# Reading a nanobody interface one change at a time

The target is a Halobacterial output domain-containing protein from Haloferacales, possibly one domain of a longer chain. The binder is a nanobody.

Target sequence: MQPPVTNQHKIAPPVSATVGVVETVASIKGVRESDLQPLAEAVDTDFLDWLFEGTETTESPYAVVFSYSGYEITVRSDRTLTLRPK

Starting binder sequence: QVQLVESGGGLVQPGGSLRLSCAASGFTFSDYYMNWYRQVPGQGLEWVTSIDTDGDTKYADSVKGRFTVSRDNPKSTVSLQMNSLKPEDTGVYYCMAFNRLLLKQPHWGQGTQVTVSS

This is the structural model for those sequences.
């Protein structure tokens, strides 16, 4: 039995949003991180990383959605990561 | 007082074009990279494109080849030319300014509605 295709993951501190997305996608696809498209080509990585900094010092209700490596990815300010196959 | 004001949204048929504009004030525009995000009800903000302080551009895969972002630093404006519009481009488009070096809270506009429908 295969795990569900749509998964919710938590990116634990101190891992950045950029690193957490790439690691999670590489793990799900069974590839090395170096085999993936650079995340900066799909999304503003500085803004993504700011989401996690904002959660530590201010309330930030943001969720950012983008397409990356065949998934629709949602990153939330609470460090939650959701992947949906496209 | 920081202000970003988007304009140029509207209703357009599939295959049509629109040009969005974002007028900025209250900050040193040339120090900020500028972004367009869009939102569809029930979803988060989807990144569309960015243009950095040097004028280098990046695009989401879903809009590459169809959208072109540009900035005019003397006029403190960023523009988004949207061609070959599709129904899935429908949403509220927000201009956003972010200072990479300071990683401070982004500045957001109020948004402009783009609707692509027969």
């Amino acid at each position: 039995m295969q795990p569900p295709v749509t998964n919710q993951h938590k990116i634990a501190p101190p891992v950045s949003a950029t690193v957490g997305v790439v690691e999670t996608v590489a793990s799900i696809k069974g590839v090395r991180e170096s085999d993936l498209q650079p995340l900066a080509e799909a999304v503003d990585t500085d803004f993504l990383d700011w989401l996690f900094e904002g959660t530590e010092t201010t309330e930030s209700p943001y969720a950012v959605v983008f397409s990356y490596s065949g998934y629709e990815i949602t990153v939330r300010s609470d460090r939650t990561l959701t992947l949906r196959p496209k | 007082q920081v202000q970003l004001v988007e304009s140029g949204g509207g209703l357009v048929q599939p295959g049509g074009s629109l040009r969005l504009s974002c007028a900025a004030s209250g900050f040193t525009f040339s120090d900020y990279y500028m972004n367009w995000y869009r939102q569809v009800p029930g979803q988060g903000l989807e990144w569309v494109t960015s243009i950095d302080t040097d004028g280098d551009t990046k695009y989401a895969d879903s809009v590459k080849g169809r959208f072109t972002v540009s900035r005019d630093n003397p006029k403190s404006t960023v523009s988004l030319q949207m061609n070959s519009l599709k129904p899935e481009d429908t949403g509220v488009y927000y201009c956003m300014a972010f200072n990479r070096l300071l990683l401070k809270q982004p500045h957001w506009g109020q948004g402009t509605q783009v609707t692509v429908s027969s």

Residue numbers run straight along each chain, not by an antibody scheme. Every structure and every binding outcome here comes from a computer model; none was measured in a lab.

The modelled site on the target combines grease and acid. F47 and W50 offer aromatic surface, while D44, D46, D49 and E53 surround them with negative charge. Beside them runs a strand, A63 to V65.

The starting binder uses both features. In its framework, L45 and W47 pair backbone to backbone with the target's strand, and Y37 and W108 rest on F47. In CDR3, F98 sits among D46, F47 and W50, P106 covers F47 and W50, Q105 lies on W50, and R100 forms a salt bridge with D46.

Each round compares a variant with the reference, meaning the best design so far.

## Round 1: N35→K/F98→V/R100→K/L103→Q

Q: Imagine a version of this binder that differs from the reference only by N35→K/F98→V/R100→K/L103→Q. How would its predicted affinity for the target compare?

A: Lower predicted affinity than the reference, which stays as it is. The model no longer places the binder dependably, so the new contacts can't be read. Before the change, F98 filled the space by D46, F47 and W50, and R100 bridged D46; N35 and L103 made only slight contact. Valine is smaller than phenylalanine and not aromatic, which may cost grip on F47 and W50, but the four changes can't be separated.

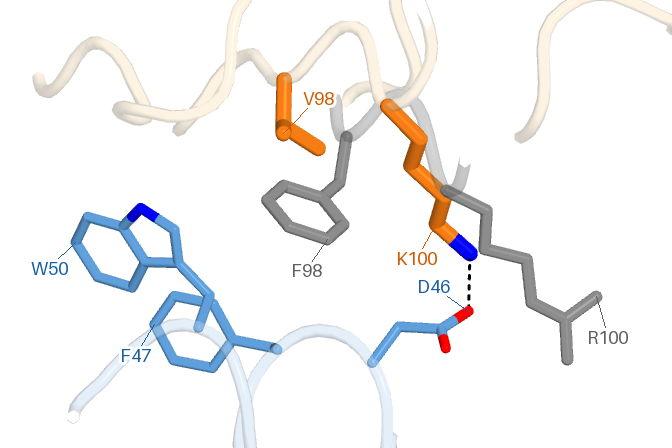
Close-up of F98→V and R100→K near target residues D46, F47 and W50, with the old side chains gray, the new ones orange and the target blue. Only one of the repeated predictions is pictured each time, with dashes for its possible hydrogen bonds; some don't hold up in repeat predictions, and the text doesn't count them.

## Round 2: Y33→W/F98→I/K104→R/P106→A

Q: True or false: Y33→W/F98→I/K104→R/P106→A would boost the binder's predicted affinity for the target.

A: False; predicted affinity goes down, and the reference is kept. Again there is no reliable placement. F98 and P106 both covered F47 and W50 in the reference, while Y33 had no steady contact and K104 only grazed W50. Isoleucine and alanine probably offer those aromatics less, though the blame can't be assigned to either.

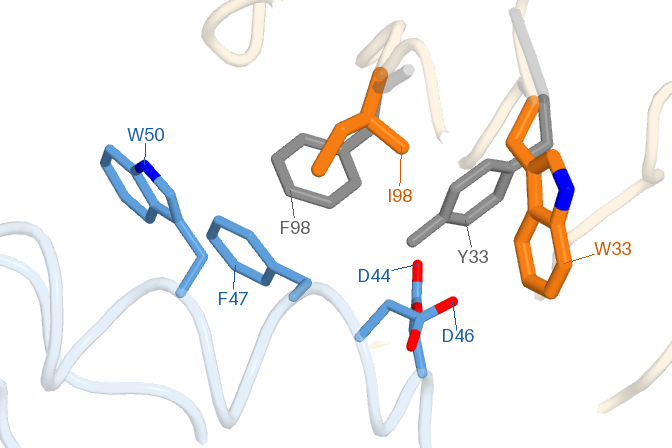
F98→I and Y33→W, laid onto the earlier design's pose, near target residues D44, D46, F47 and W50.

## Round 3: N35→R/S50→L/L103→I/P106→D

Q: If the binder carried N35→R/S50→L/L103→I/P106→D, would its predicted binding get stronger?

A: No, it would be expected to weaken, so the reference stands. The model loses its hold on the pose. N35 and S50 sat lightly against D44, L103 brushed D46 and W50, and P106 lay on F47 and W50. Aspartate at 106 would bring negative charge to an already acidic site, a likely but unproven problem within this group.

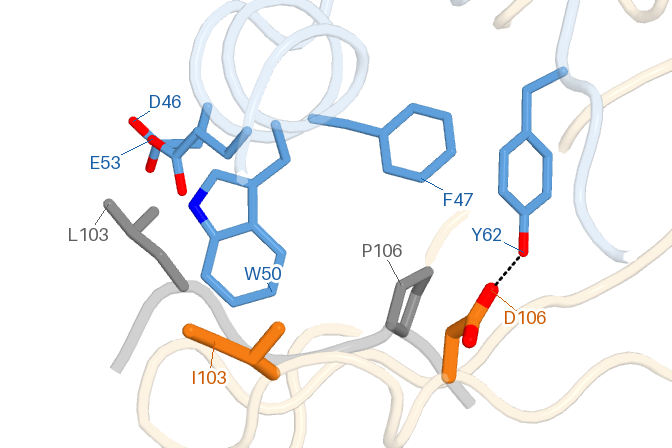
P106→D and L103→I near target residues D46, F47, W50, E53 and Y62.

## Round 4: Y33→D/L103→Q/K104→T/Q105→R

Q: Imagine the reference with only Y33→D/L103→Q/K104→T/Q105→R added. How would its predicted affinity compare?

A: Comparable predicted affinity, roughly unchanged; the reference is not replaced. R105 still lies on W50 and adds a salt bridge with the target's E59, and Q103 gains a hydrogen bond to W50 through its own backbone. T104 touches W50 as lightly as K104 did. Against that, D33 now sits close to D44, acid beside acid. The gains and the repulsion may offset each other.

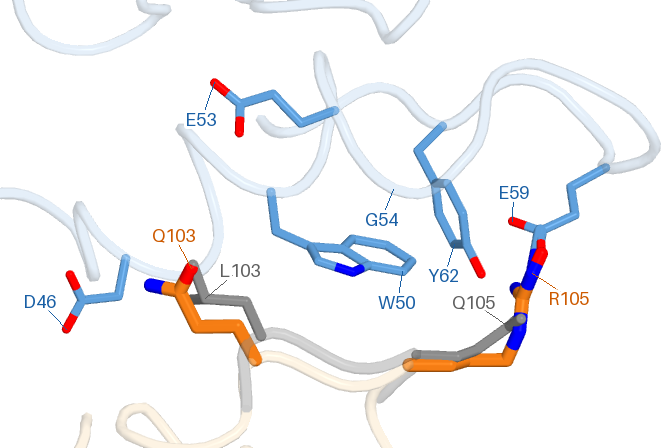
Q105→R and L103→Q near target residues D46, W50, E53, G54, E59 and Y62.

## Round 5: L101→E/L103→Q

Q: True or false: L101→E/L103→Q would boost the binder's predicted affinity for the target.

A: True, predicted affinity goes up, and both changes join the reference. The contacts don't explain it: residue 101 has no steady target contact before or after, and 103 gives up its light touch on D46 and W50. Perhaps polar side chains simply suit a stretch of CDR3 that does not press on the target.

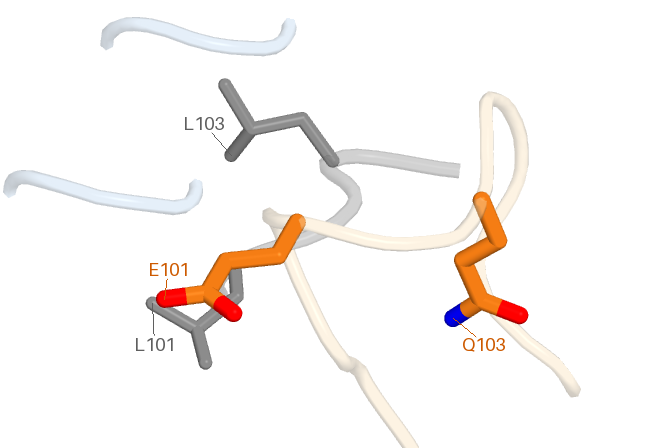
L101→E and L103→Q, with the old binder laid onto the new pose and no target residue close enough to draw.

## Round 6: K104→T

Q: If the binder carried K104→T, would its predicted binding to the target get stronger?

A: Yes, it is predicted to get stronger, and T104 is carried forward. K104 only skimmed W50, and T104 has no steady contact at all, so little is lost. Nothing at the interface accounts for the gain itself.

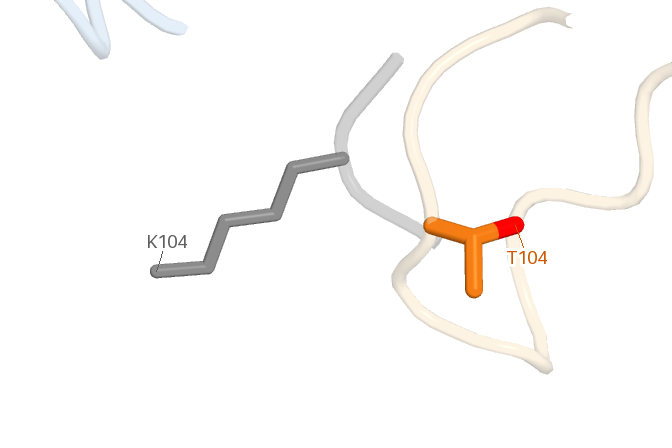
K104→T, with the old binder laid onto the new pose and no target residue close enough to draw.

## Round 7: Y33→D/T57→A/R100→V/Q105→I

Q: Imagine a binder that differs from the reference only by Y33→D/T57→A/R100→V/Q105→I. How would its predicted affinity compare?

A: Lower predicted affinity than the reference, which remains in place. In this reference R100 bridges D49 and E53 while lying against D46. V100 still touches D46 but, being uncharged, can form no salt bridge, and D33 puts a negative charge near D44 and D46. I105 keeps its place on W50, and 57 in CDR2 has no steady contact either way. Lost and clashing charge is the likeliest reason for the drop.

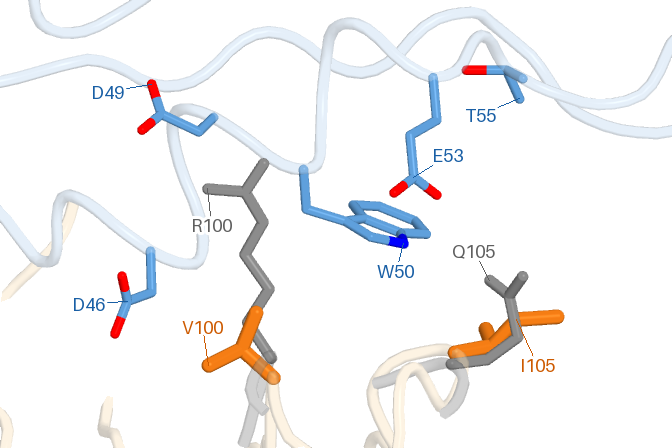
R100→V and Q105→I near target residues D46, D49, W50, E53 and T55.

## Round 8: R100→Y

Q: True or false: R100→Y would boost the binder's predicted affinity for the target.

A: False; predicted affinity goes down, and by a large margin, so R100 stays. The binder's placement becomes unreliable. With this change alone, the salt bridges to D49 and E53 have nothing to replace their charge, since tyrosine is neutral. That is a reasonable inference for this background.

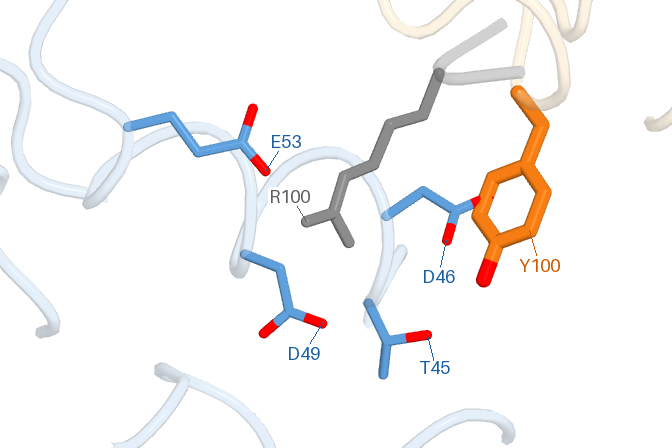
R100→Y, laid onto the earlier design's pose, near target residues T45, D46, D49 and E53.

## Round 9: S50→K/K58→Q/F98→G/R100→H

Q: If the binder carried S50→K/K58→Q/F98→G/R100→H, would its predicted binding get stronger?

A: No, it would weaken greatly by the model's estimate, and the reference is unchanged. No trustworthy pose survives. The reference had F98 on D46, F47 and W50, R100 bridging D49 and E53, K58 in CDR2 bonding to the backbone of A40, and S50 lightly touching D44. Glycine has no side chain to cover the aromatics, a probable loss, but the changes came together.

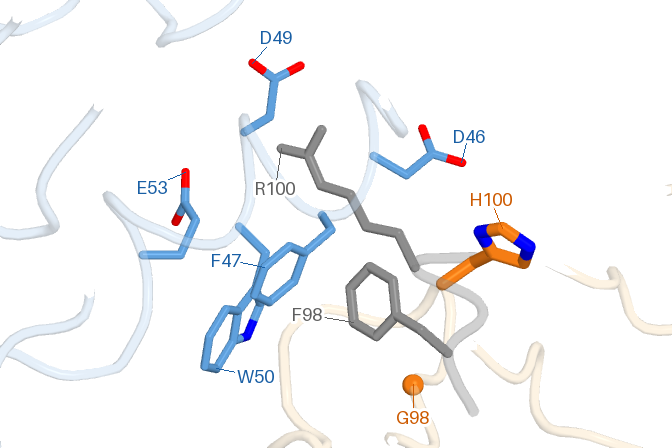
R100→H and F98→G near target residues D46, F47, D49, W50 and E53.

## Round 10: S50→L

Q: Imagine the reference with S50→L as its only change. How would its predicted affinity compare?

A: Far lower predicted affinity than the reference, so S50 is retained. The model can't settle on a pose. S50, in CDR2, made only light contact with D44; leucine is larger and greasy, and may not fit beside that acid with the present neighbors.

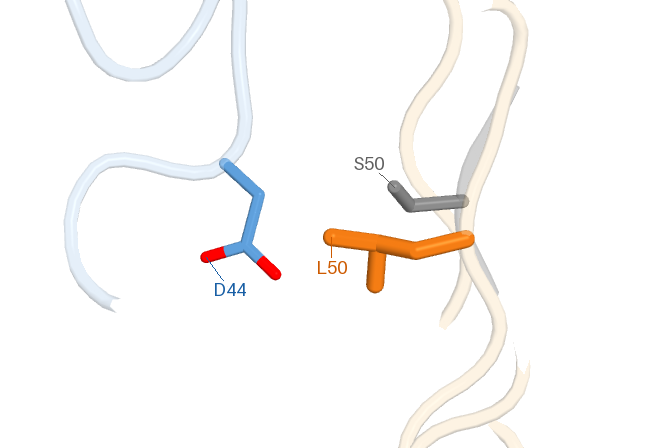
S50→L near target residue D44.

## Round 11: Q105→K

Q: True or false: Q105→K would boost the binder's predicted affinity for the target.

A: False; predicted affinity stays level, and the reference keeps Q105. Glutamine and lysine both lie against W50, and the new positive charge forms no salt bridge, which fits the flat result.

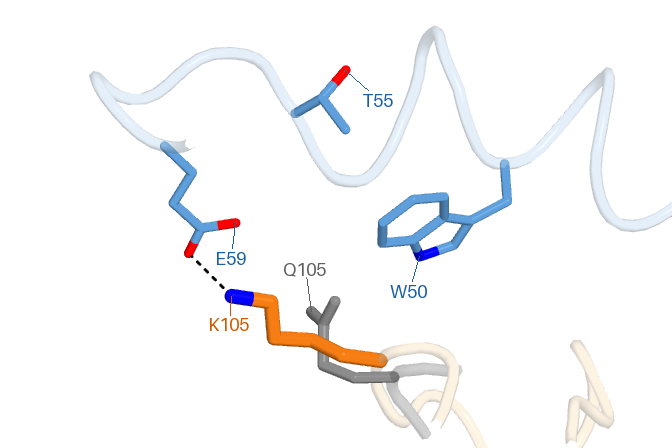
Q105→K near target residues W50, T55 and E59.

## Round 12: Y33→D

Q: If the binder carried Y33→D, would its predicted binding to the target get stronger?

A: No, it is predicted to weaken instead, and Y33 stays. Y33, in CDR1, had no steady contact, but D33 sits close to D44 and D46. R100 also loses its salt bridges with D49 and E53. Repulsion between like charges is the natural reading.

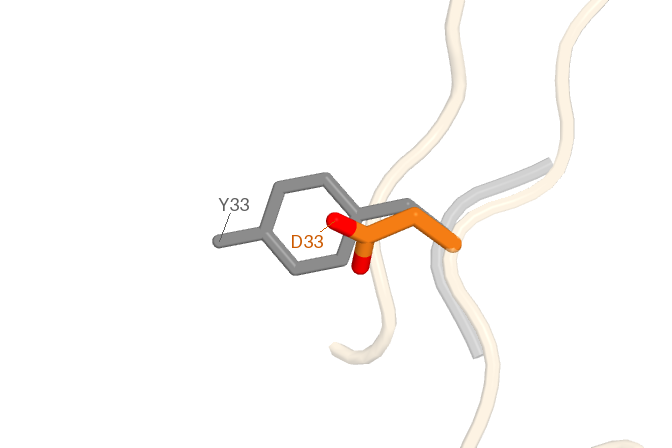
Y33→D, with no target residue close enough to draw.

## Round 13: Y33→K/K58→V/R100→Y/Q105→K

Q: Imagine the reference altered only by Y33→K/K58→V/R100→Y/Q105→K. How would its predicted affinity compare?

A: Far higher predicted affinity than the reference; all four changes are carried forward. K33 forms salt bridges with D44 and D46. Y100 gives up R100's bridges but lies against D46, D49 and W50 and hydrogen-bonds to E53. V58 trades a bond to A40's backbone for packing on E41, and K105 still covers W50. Perhaps K33 supplies the positive charge that Y100 lacks, though the set can't be split.

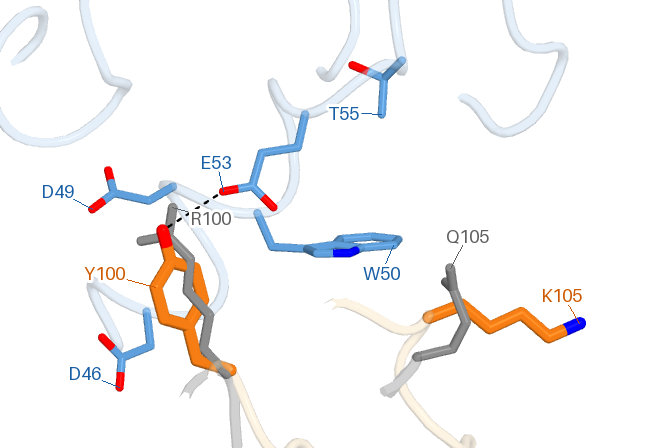
R100→Y and Q105→K near target residues D46, D49, W50, E53 and T55.

## Round 14: K33→D/T57→A/Y100→I/Q103→M

Q: True or false: K33→D/T57→A/Y100→I/Q103→M would boost the binder's predicted affinity for the target.

A: False; predicted affinity goes down steeply, and the reference holds. No dependable pose remains. K33's bridges to D44 and D46 are at stake, as is Y100's hydrogen bond to E53, which isoleucine's side chain cannot make. Q103 only grazed W50 and E53, and T57 had no steady contact. Reversing the charge at 33 is a likely contributor, not a proven sole cause.

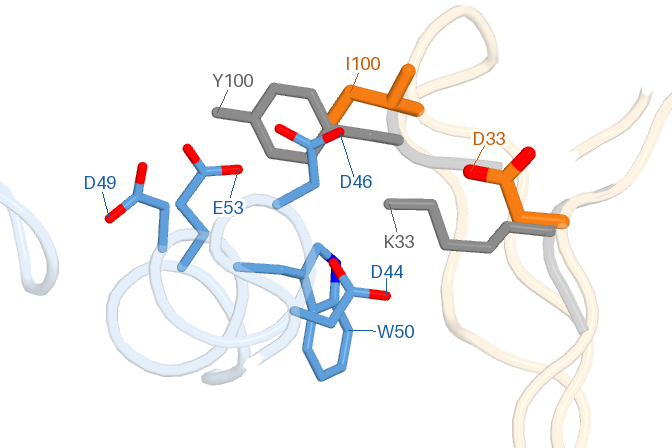
Y100→I and K33→D near target residues D44, D46, D49, W50 and E53.

## Round 15: S50→L

Q: If the binder carried S50→L, would its predicted binding to the target get stronger?

A: Yes, it is expected to get stronger, and L50 joins the reference. Here L50 packs against D44, K33 now packs there too, and N35 gains both packing and a hydrogen bond to D44. The same change failed in round 10, so its value seems to depend on the neighbors brought in since, perhaps K33 among them.

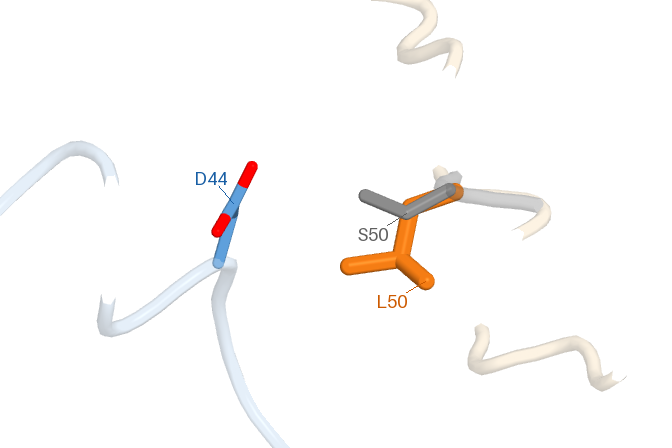
S50→L near target residue D44.

## Round 16: N35→A/K105→L

Q: Imagine a version that differs from the reference only by N35→A/K105→L. How would its predicted affinity compare?

A: Far lower predicted affinity than the reference, which is left unchanged. The pose is no longer dependable. N35 held D44 by packing and a hydrogen bond, and K105 lay on W50. Alanine's side chain cannot hydrogen-bond, a plausible loss, but the two changes aren't separated.

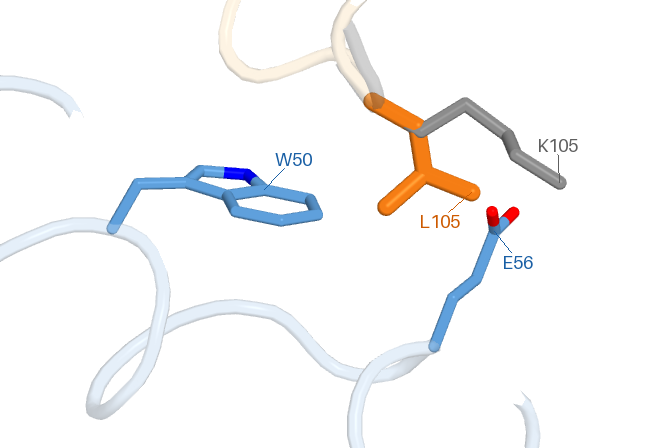
K105→L, laid onto the earlier design's pose, near target residues W50 and E56.

## The overall best design

The reference left standing is the overall best. It carries Y33→K/S50→L/K58→V/R100→Y/L101→E/L103→Q/K104→T/Q105→K, and its predicted affinity is far higher than the starting design's.

Final binder sequence: QVQLVESGGGLVQPGGSLRLSCAASGFTFSDYKMNWYRQVPGQGLEWVTLIDTDGDTVYADSVKGRFTVSRDNPKSTVSLQMNSLKPEDTGVYYCMAFNYELQTKPHWGQGTQVTVSS

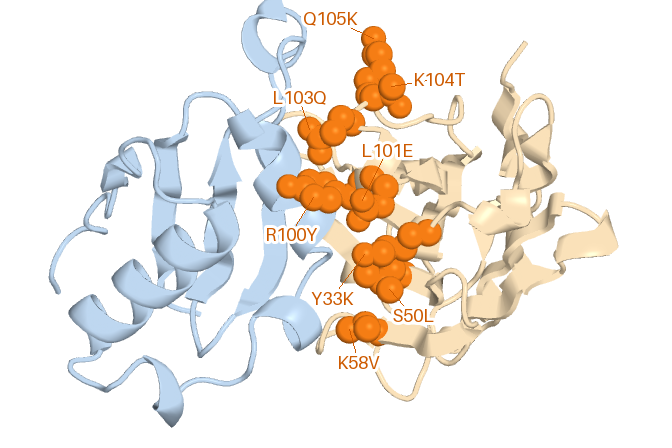
The whole final complex, target pale blue and binder pale orange, with the side chains that differ from the start shown as orange spheres.

## What this target wants from a binder

The predictions favor keeping the framework contacts: L45 and W47 paired with the target's strand, and Y37 and W108 on F47. None of these was varied.

Over F47 and W50, they favor F98 and P106. Valine, isoleucine and glycine at 98, and alanine and aspartate at 106, appear only in losing groups, so the case is consistent but not isolated. At 105, glutamine, lysine and arginine all keep contact with W50; isoleucine and leucine appear only in losing groups.

Around the acids, position 33 favors lysine, which reaches D44 and D46. Aspartate there is best avoided: alone it hurt, though one mixed group broke even. N35 is worth keeping beside D44, since lysine, arginine and alanine all came in losing groups.

Positions 100 and 50 depend on context. Tyrosine at 100 and leucine at 50 each failed alone in an earlier background, yet both belong to the final design. Valine at 58 arrived only within a winning group. Where CDR3 has little or no target contact, the predictions favor glutamate at 101, glutamine at 103 and threonine at 104, for reasons the contacts don't show.

The broad lesson is to cover the aromatics, answer the acids with positive charge or hydrogen bonds, and retest a failed change once its neighbors have changed.